Reshaping a Minibinder Against Ribosomal RNA Large Subunit Methyltransferase H

The surface that the binder covered on ribosomal RNA large subunit methyltransferase H was made of helices and their adjoining loops. It combined a nonpolar patch of leucine, valine and methionine with several tyrosines and a scattering of charged side chains.

The target sequence was: MNISIISIGKLKEKYLKQGIAEYLKRLSAYAKVEVIELPDEKAPENLSEAEMLIVKEKEGIRILDKISDDTHVIALAIEGKQKSSEEFAVSLDRLATYGKSKVAFVIGGSLGLSSEVMKRSNESLSFSKMTLPHQLMRLVLLEQVYRAFRINRGEPYHK

The starting design, a helical minibinder of 70 residues, was: SKAEKEMAKLLRWMAEDYAEMRKEDYEEAGGESEEERAELEKDLAEFEKAYKNGASVKELEKLLEKLFSQ

Backbone model:
């Protein structure tokens, strides 16, 4: 199974870089996991609604350029489905069992994901009803993916 | 603010999660990792003290940076 984490924006905090690197190292025992970091668009403070849509669309094109037609796409969005770690582990195992060899998680920038990315997405996932900084979502996602593989392999993992 | 409190809770959860994961590593390595385990526990205790005292998100991020260096 090949897992891509496609995200908008550069990591700014050292702890995010450290944590992501640690989980990627541990994940290498279970799957091919890569993080694809794409540039964000400059977004001044007082963008109009129309200007916000243009920024999201440009970022969306960059995301979609990294996704092949046969990739199963999971959008991270507040309005997405919340899952327990056990439910998430089951969902990943089912994707592997039904021959989905390529899975991409997509994380938008500060303005969120474009409608075109959402239309391409096969499902949506939410970690919280609250807005989290998009860079922190990248670390949380990697931890949850690691936990899912531990669960599916019957390996010890703290609760 | 409410958002800052929720962020701090998430950072605390990540600190605890990371520390437990590392404790499992030390238990597998045996006694020669005792100093590393002690430093991990010291860094976690520092984080927890700051969290309970209402430290800012930025302060908690710096403490997490220190913890993740273990």

Every structure and every effect on binding described here was predicted by computation, not measured. Each round made replacements in the best design so far, called the parent, and only a variant that ranked better took its place.

In round 1, binder glutamate 20 was changed to arginine, and the variant ranked worse than the parent. The glutamate, on the first helix, had rested against target His158. Arginine kept that contact and reached target Lys159, but it also brought a positive charge close to target Arg147. Repulsion probably outweighed the added packing.

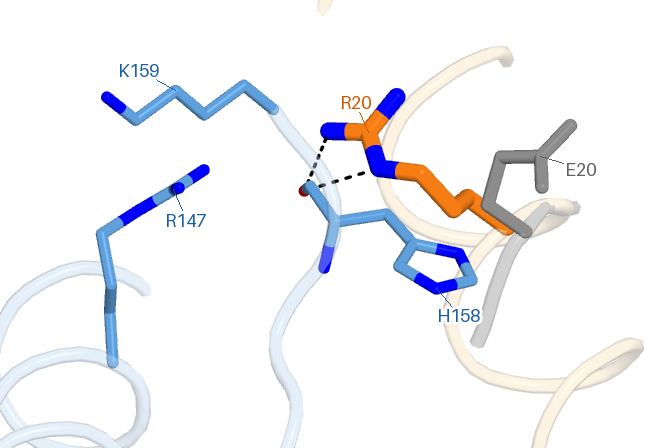
Glutamate 20 to arginine, with the old side chain in gray, the new one in orange, and target Arg147, His158 and Lys159 in blue. Dashes in these pictures mark polar contacts in a single prediction; some don't hold up in repeat predictions, and the text doesn't count them.

Round 2 changed aspartate 17 to leucine on the same helix, and predicted affinity fell. The aspartate had formed hydrogen bonds to target Tyr23 and Tyr157 and a salt bridge with Arg147. Leucine lay only against target Glu143. It removed a negative charge from beside that glutamate, but this relief apparently could not repay the lost polar bonds.

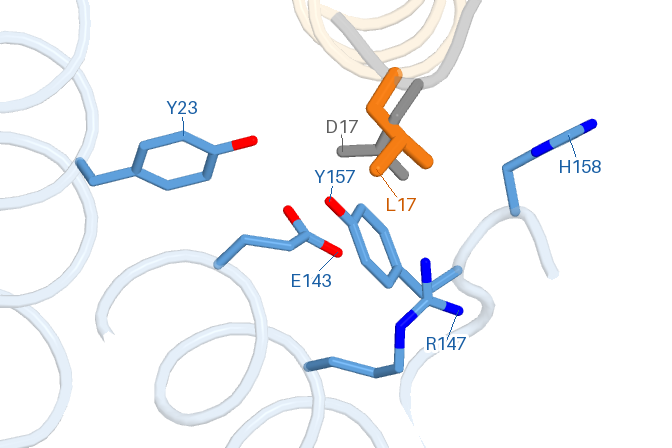
Aspartate 17 to leucine, among target Tyr23, Glu143, Arg147, Tyr157 and His158.

Round 3 combined lysine 2 to glutamate with lysine 23 to arginine, and the pair came out ahead in the prediction. Both sites lay on the binder's first helix. Position 2 only grazed target Met130 before and after, and position 23 had no lasting contact. Binder Glu65 gained a backbone hydrogen bond to target Gln18, but the contacts at the replaced sites did not explain the improvement. Both replacements were carried forward.

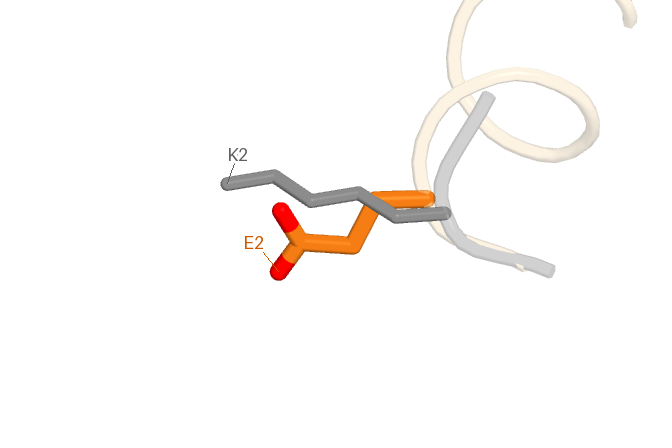
Lysine 2 to glutamate, with no target residue near enough to be drawn.

When round 4 changed leucine 11 to isoleucine, the design was predicted to bind far worse. The leucine had reached from the first helix to target Tyr15, whereas isoleucine found no steady partner. Binder Met14 also lost its contact with target Glu143, and binder Glu65 lost its new hydrogen bond. Isoleucine branches nearer the backbone than leucine does, so shape was a likelier cause than size.

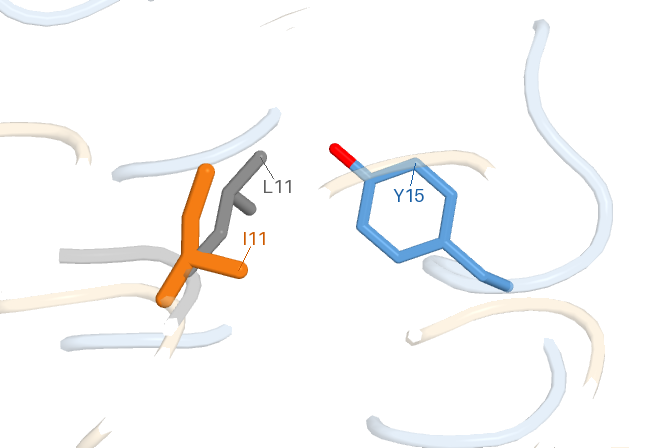
Leucine 11 to isoleucine, beside target Tyr15.

Round 5 paired methionine 21 to leucine with leucine 64 to isoleucine, and the result was inferior by the score. On the first helix, Leu21 still met target Tyr23 and Arg26 but no longer reached Tyr146. On the third, Ile64 preserved the contact with target Tyr15. Shorter reach at position 21 may have mattered, although binder Met7 also left target Pro133, and neither replacement was tested alone.

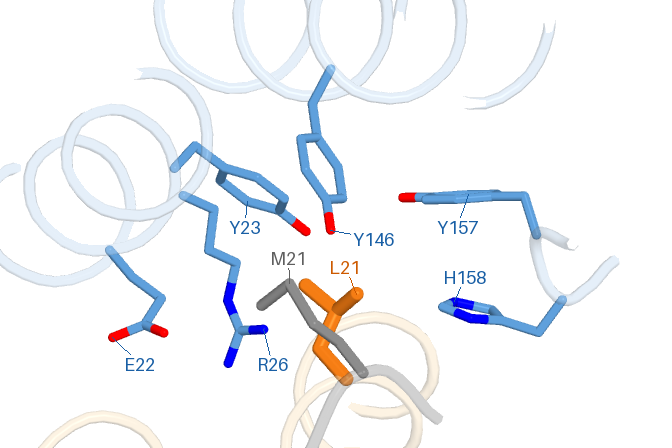
Methionine 21 to leucine, with target residues including Tyr23, Arg26 and Tyr146.

Round 6 changed methionine 7 to tyrosine and methionine 14 to leucine, leaving predicted affinity about the same. Binder Tyr7 lay against target Pro133 and Leu136, as the methionine had. Two helical turns along, Leu14 held on to target Leu139 and Glu143 but lost Tyr23. The new side chains seemed to supply comparable nonpolar packing, at least as a pair, and the parent was retained.

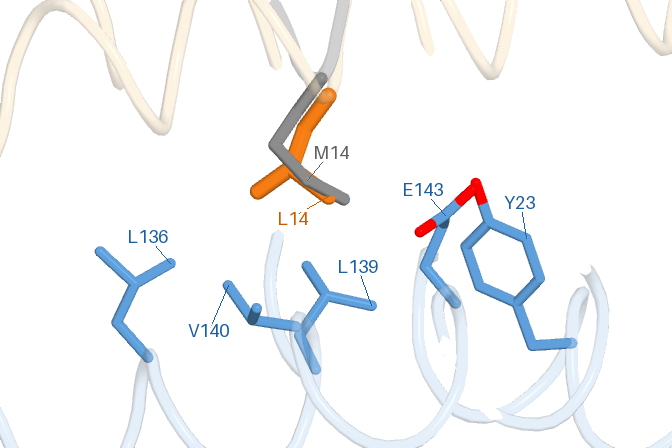
Methionine 14 to leucine, among target Tyr23, Leu136, Leu139, Val140 and Glu143.

Round 7 changed methionine 14 to tryptophan, and predicted affinity fell sharply. The ring touched target Leu136 and Leu139 but gave up the methionine's contacts with Tyr23 and Glu143. Nearby, binder Asp17 lost its salt bridge with target Arg147. A site that had accepted methionine and leucine probably could not hold a broad, rigid ring without disturbing its neighbors.

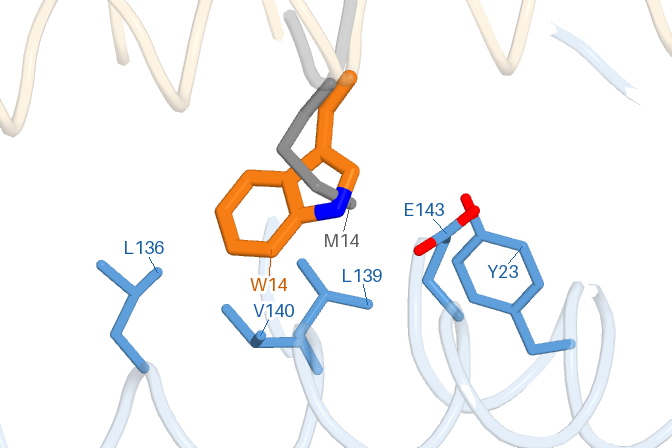
Methionine 14 to tryptophan, with target Tyr23, Leu136, Leu139, Val140 and Glu143.

In round 8, arginine 22 to asparagine ranked far worse. This first-helix arginine had stood close to the like charge of target Arg26, which asparagine merely brushed. Removing a repulsion would ordinarily be expected to help, so the local contacts did not explain the result. The hydrogen bond from binder Glu65 to target Gln18 also disappeared.

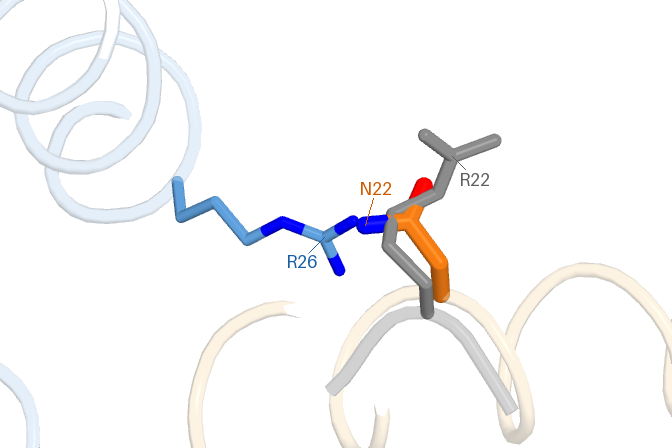
Arginine 22 to asparagine, next to target Arg26.

Round 9 changed methionine 21 to tryptophan, and the variant was predicted to bind better. Tryptophan kept the contacts with target Tyr23, Arg26 and Tyr146, added Glu22, and formed a hydrogen bond to Tyr146. A broad ring plausibly suited these aromatic and long polar side chains, which leucine had covered less fully. The binder also shifted on the target: its Met7 moved from target Pro133 and Leu136 to Met130 and Leu132, and its Leu10 met target Gln144. This variant became the parent.

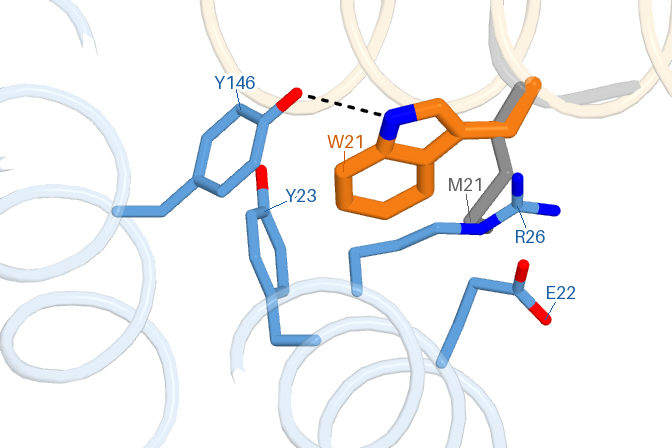
Methionine 21 to tryptophan, with the old binder laid onto the new pose beside target Glu22, Tyr23, Arg26 and Tyr146.

Leucine 11 to tryptophan, in round 10, came out behind in the prediction. In the shifted parent, the leucine only skimmed target Leu136. Tryptophan pressed against that residue, and binder Glu61 gained a hydrogen bond to target Tyr15, while binder Leu10 lost target Gln144. The contacts gave no clear reason for the decline, a reminder that added contact need not improve a design.

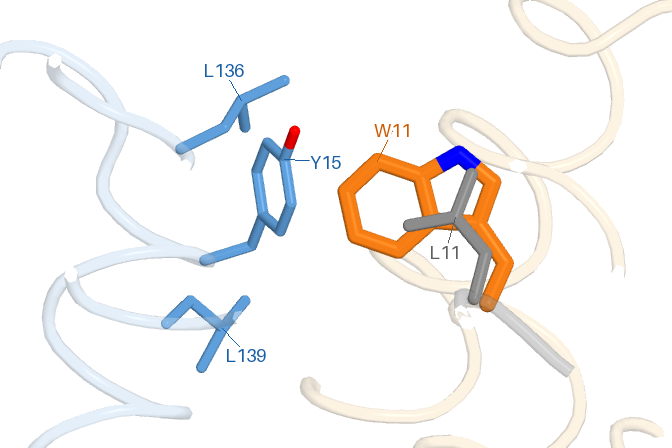
Leucine 11 to tryptophan, near target Tyr15, Leu136 and Leu139.

Round 11 changed serine 1 to glycine and glutamate 6 to glutamine, and the variant was far inferior by the score. In the parent, Ser1 at the tip of the chain had no lasting contact, while Glu6 on the first helix formed a hydrogen bond to target Gln82. The variant could not be placed reliably on the target, so there were no new contacts to interpret.

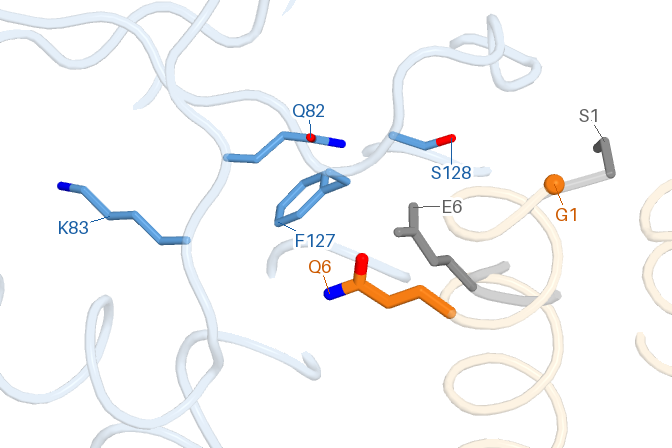
Glutamate 6 to glutamine and serine 1 to glycine, with target Gln82, Lys83, Phe127 and Ser128.

With leucine 10 to phenylalanine in round 12, predicted affinity fell steeply. The leucine had touched target Gln144, whereas the ring settled against Leu136, Leu139 and Val140, and the binder moved. Its Met7 left target Met130 and Leu132, and its Trp13 left target Arg147. The ring found nonpolar partners, but apparently at the price of unseating other parts of the first helix.

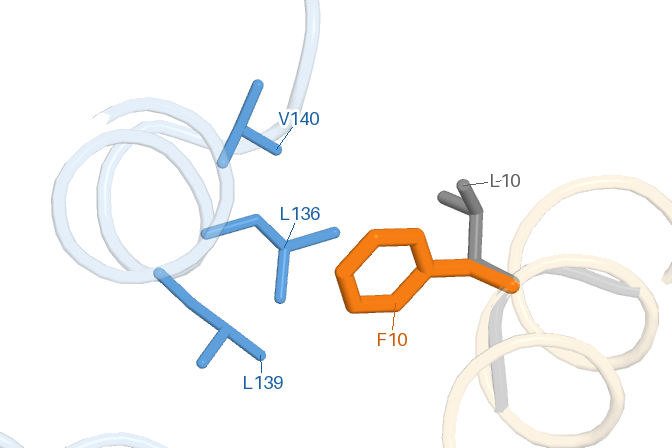
Leucine 10 to phenylalanine, with the old binder laid onto the new pose beside target Leu136, Leu139 and Val140.

Round 13 joined alanine 3 to glutamate with methionine 14 to lysine, and the design ranked far worse. Binder Ala3 had sat against target Met130, and Met14 against target Leu139, Val140 and Glu143. No dependable model of the new complex emerged. Both replacements put charge at largely nonpolar contacts, where shedding water is costly, so either could have been responsible.

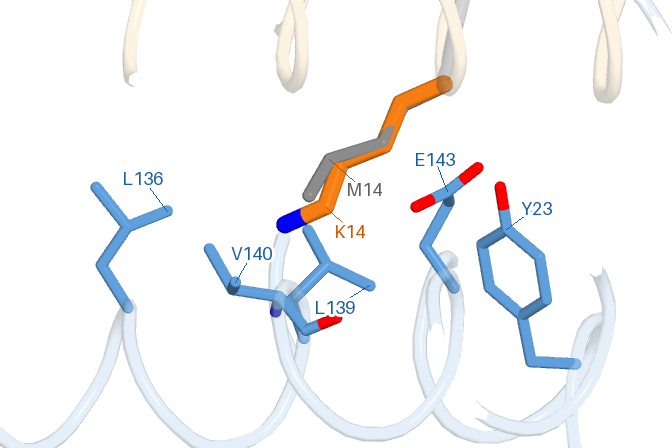
Methionine 14 to lysine, with the variant laid onto the parent's pose among target Tyr23, Leu136, Leu139, Val140 and Glu143.

Round 14 changed leucine 10 to isoleucine and glutamate 65 to lysine, and predicted affinity rose. Position 10 exchanged target Gln144 for the nonpolar Val140. On the third helix, Lys65 stayed against target Tyr15 and formed a salt bridge with Glu13, where two negative charges had previously been close. Elsewhere, binder Ala3 gained a backbone hydrogen bond to target Ser128 and binder Arg22 a salt bridge with target Glu22, although binder Trp21 lost its hydrogen bond. The charge reversal was an attractive explanation, but it was not tested alone. Both replacements passed into the new parent.

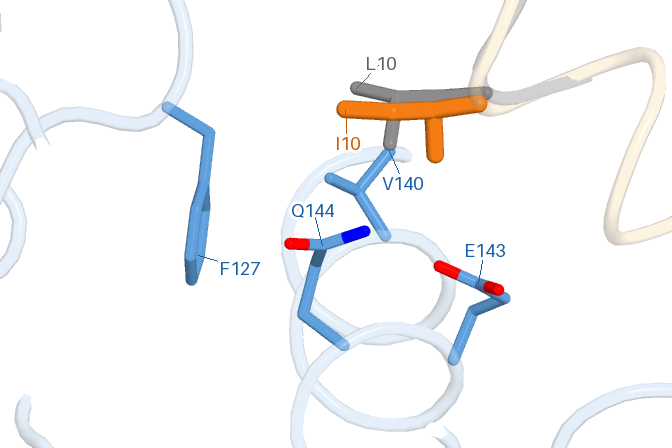
Leucine 10 to isoleucine, among target Phe127, Val140, Glu143 and Gln144.

In round 15, glutamate 6 to glutamine on its own ranked about level with the parent and was not kept. The hydrogen bond to target Gln82 gave way to a glancing contact with Phe127, so that bond appeared dispensable. This hinted that the large loss in round 11 had involved binder Gly1 or the combination, though the parent had changed since then.

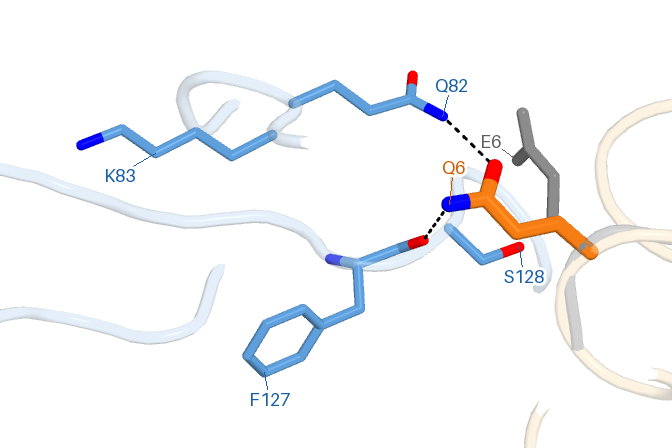
Glutamate 6 to glutamine, near target Gln82, Lys83, Phe127 and Ser128.

Round 16 changed isoleucine 10 to leucine and glutamate 16 to aspartate, with essentially no change in predicted affinity. Binder Leu10 returned from target Val140 to Gln144. Farther along the helix, Asp16 kept the contact with target His158 and added a backbone hydrogen bond to it. The tie suggested that Lys65 had supplied much of the gain in round 14, unless Asp16 was masking a loss at position 10. The parent stood.

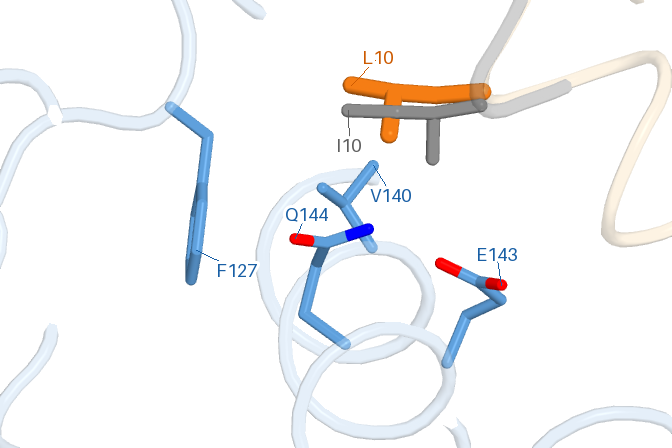
Isoleucine 10 to leucine, with target Phe127, Val140, Glu143 and Gln144.

Round 17 combined aspartate 17 to proline with aspartate 25 to alanine, and the variant came out far behind in the prediction. Binder Asp17 had formed a hydrogen bond to target Tyr23 and lain against Tyr146, whereas proline touched only His158. Ala25 removed a negative charge near target Glu22 but made no steady contact. Proline lacks the backbone hydrogen that helical bonding requires and was the likelier cause, although the pair was not separated.

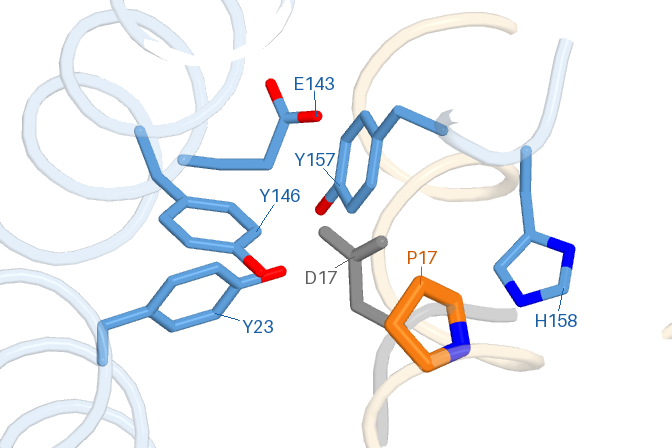
Aspartate 17 to proline, among target Tyr23, Glu143, Tyr146, Tyr157 and His158.

Arginine 37 to methionine, in round 18, was about equal to the parent by the score. Neither side chain, on the binder's second helix, made lasting contact with the target, which probably explained the indifference. The replacement was not adopted.

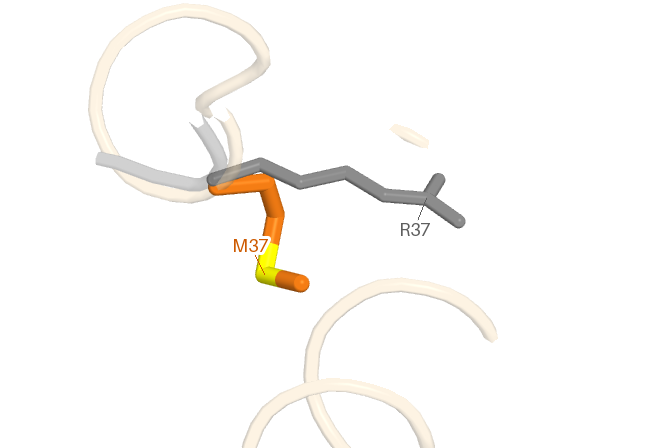
Arginine 37 to methionine, with no target residue close enough to appear.

The best design was therefore the one made in round 14. It carried lysine 2 to glutamate, leucine 10 to isoleucine, methionine 21 to tryptophan, lysine 23 to arginine and glutamate 65 to lysine. It ranked far better than the starting design, and its interface was predicted with confidence.

Its sequence was: SEAEKEMAKILRWMAEDYAEWRREDYEEAGGESEEERAELEKDLAEFEKAYKNGASVKELEKLLKKLFSQ

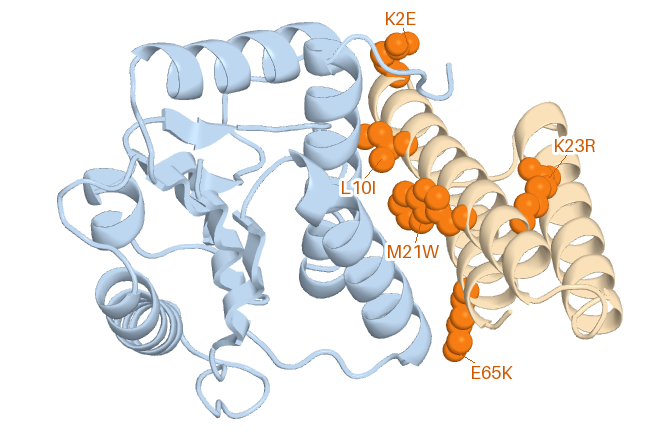
The whole final complex, with the target in pale blue, the binder in pale orange, and the side chains that differ from the start as orange spheres.

The predictions favored a binder whose first helix laid medium-sized nonpolar side chains at positions 7, 10 and 14 along target Met130, Leu132, Leu139 and Val140. Isoleucine or leucine suited position 10, and methionine suited positions 7 and 14, where tyrosine and leucine respectively were tolerated together. Tryptophan was preferred at position 21, against target Tyr23, Arg26 and Tyr146. Among polar residues, the predictions favored binder Asp17 facing target Tyr23, Arg22 near target Glu22, and probably Lys65 opposite target Glu13. Binder Trp13 and Phe68 also lined the interface but were never varied.

The predictions disfavored large rings at binder positions 10, 11 and 14, isoleucine at 11, leucine at 17, arginine at 20 and asparagine at 22. On the less certain evidence of paired replacements, they also argued against proline within the first helix and against new charges at positions 3 and 14, where the binder met the target's nonpolar surface.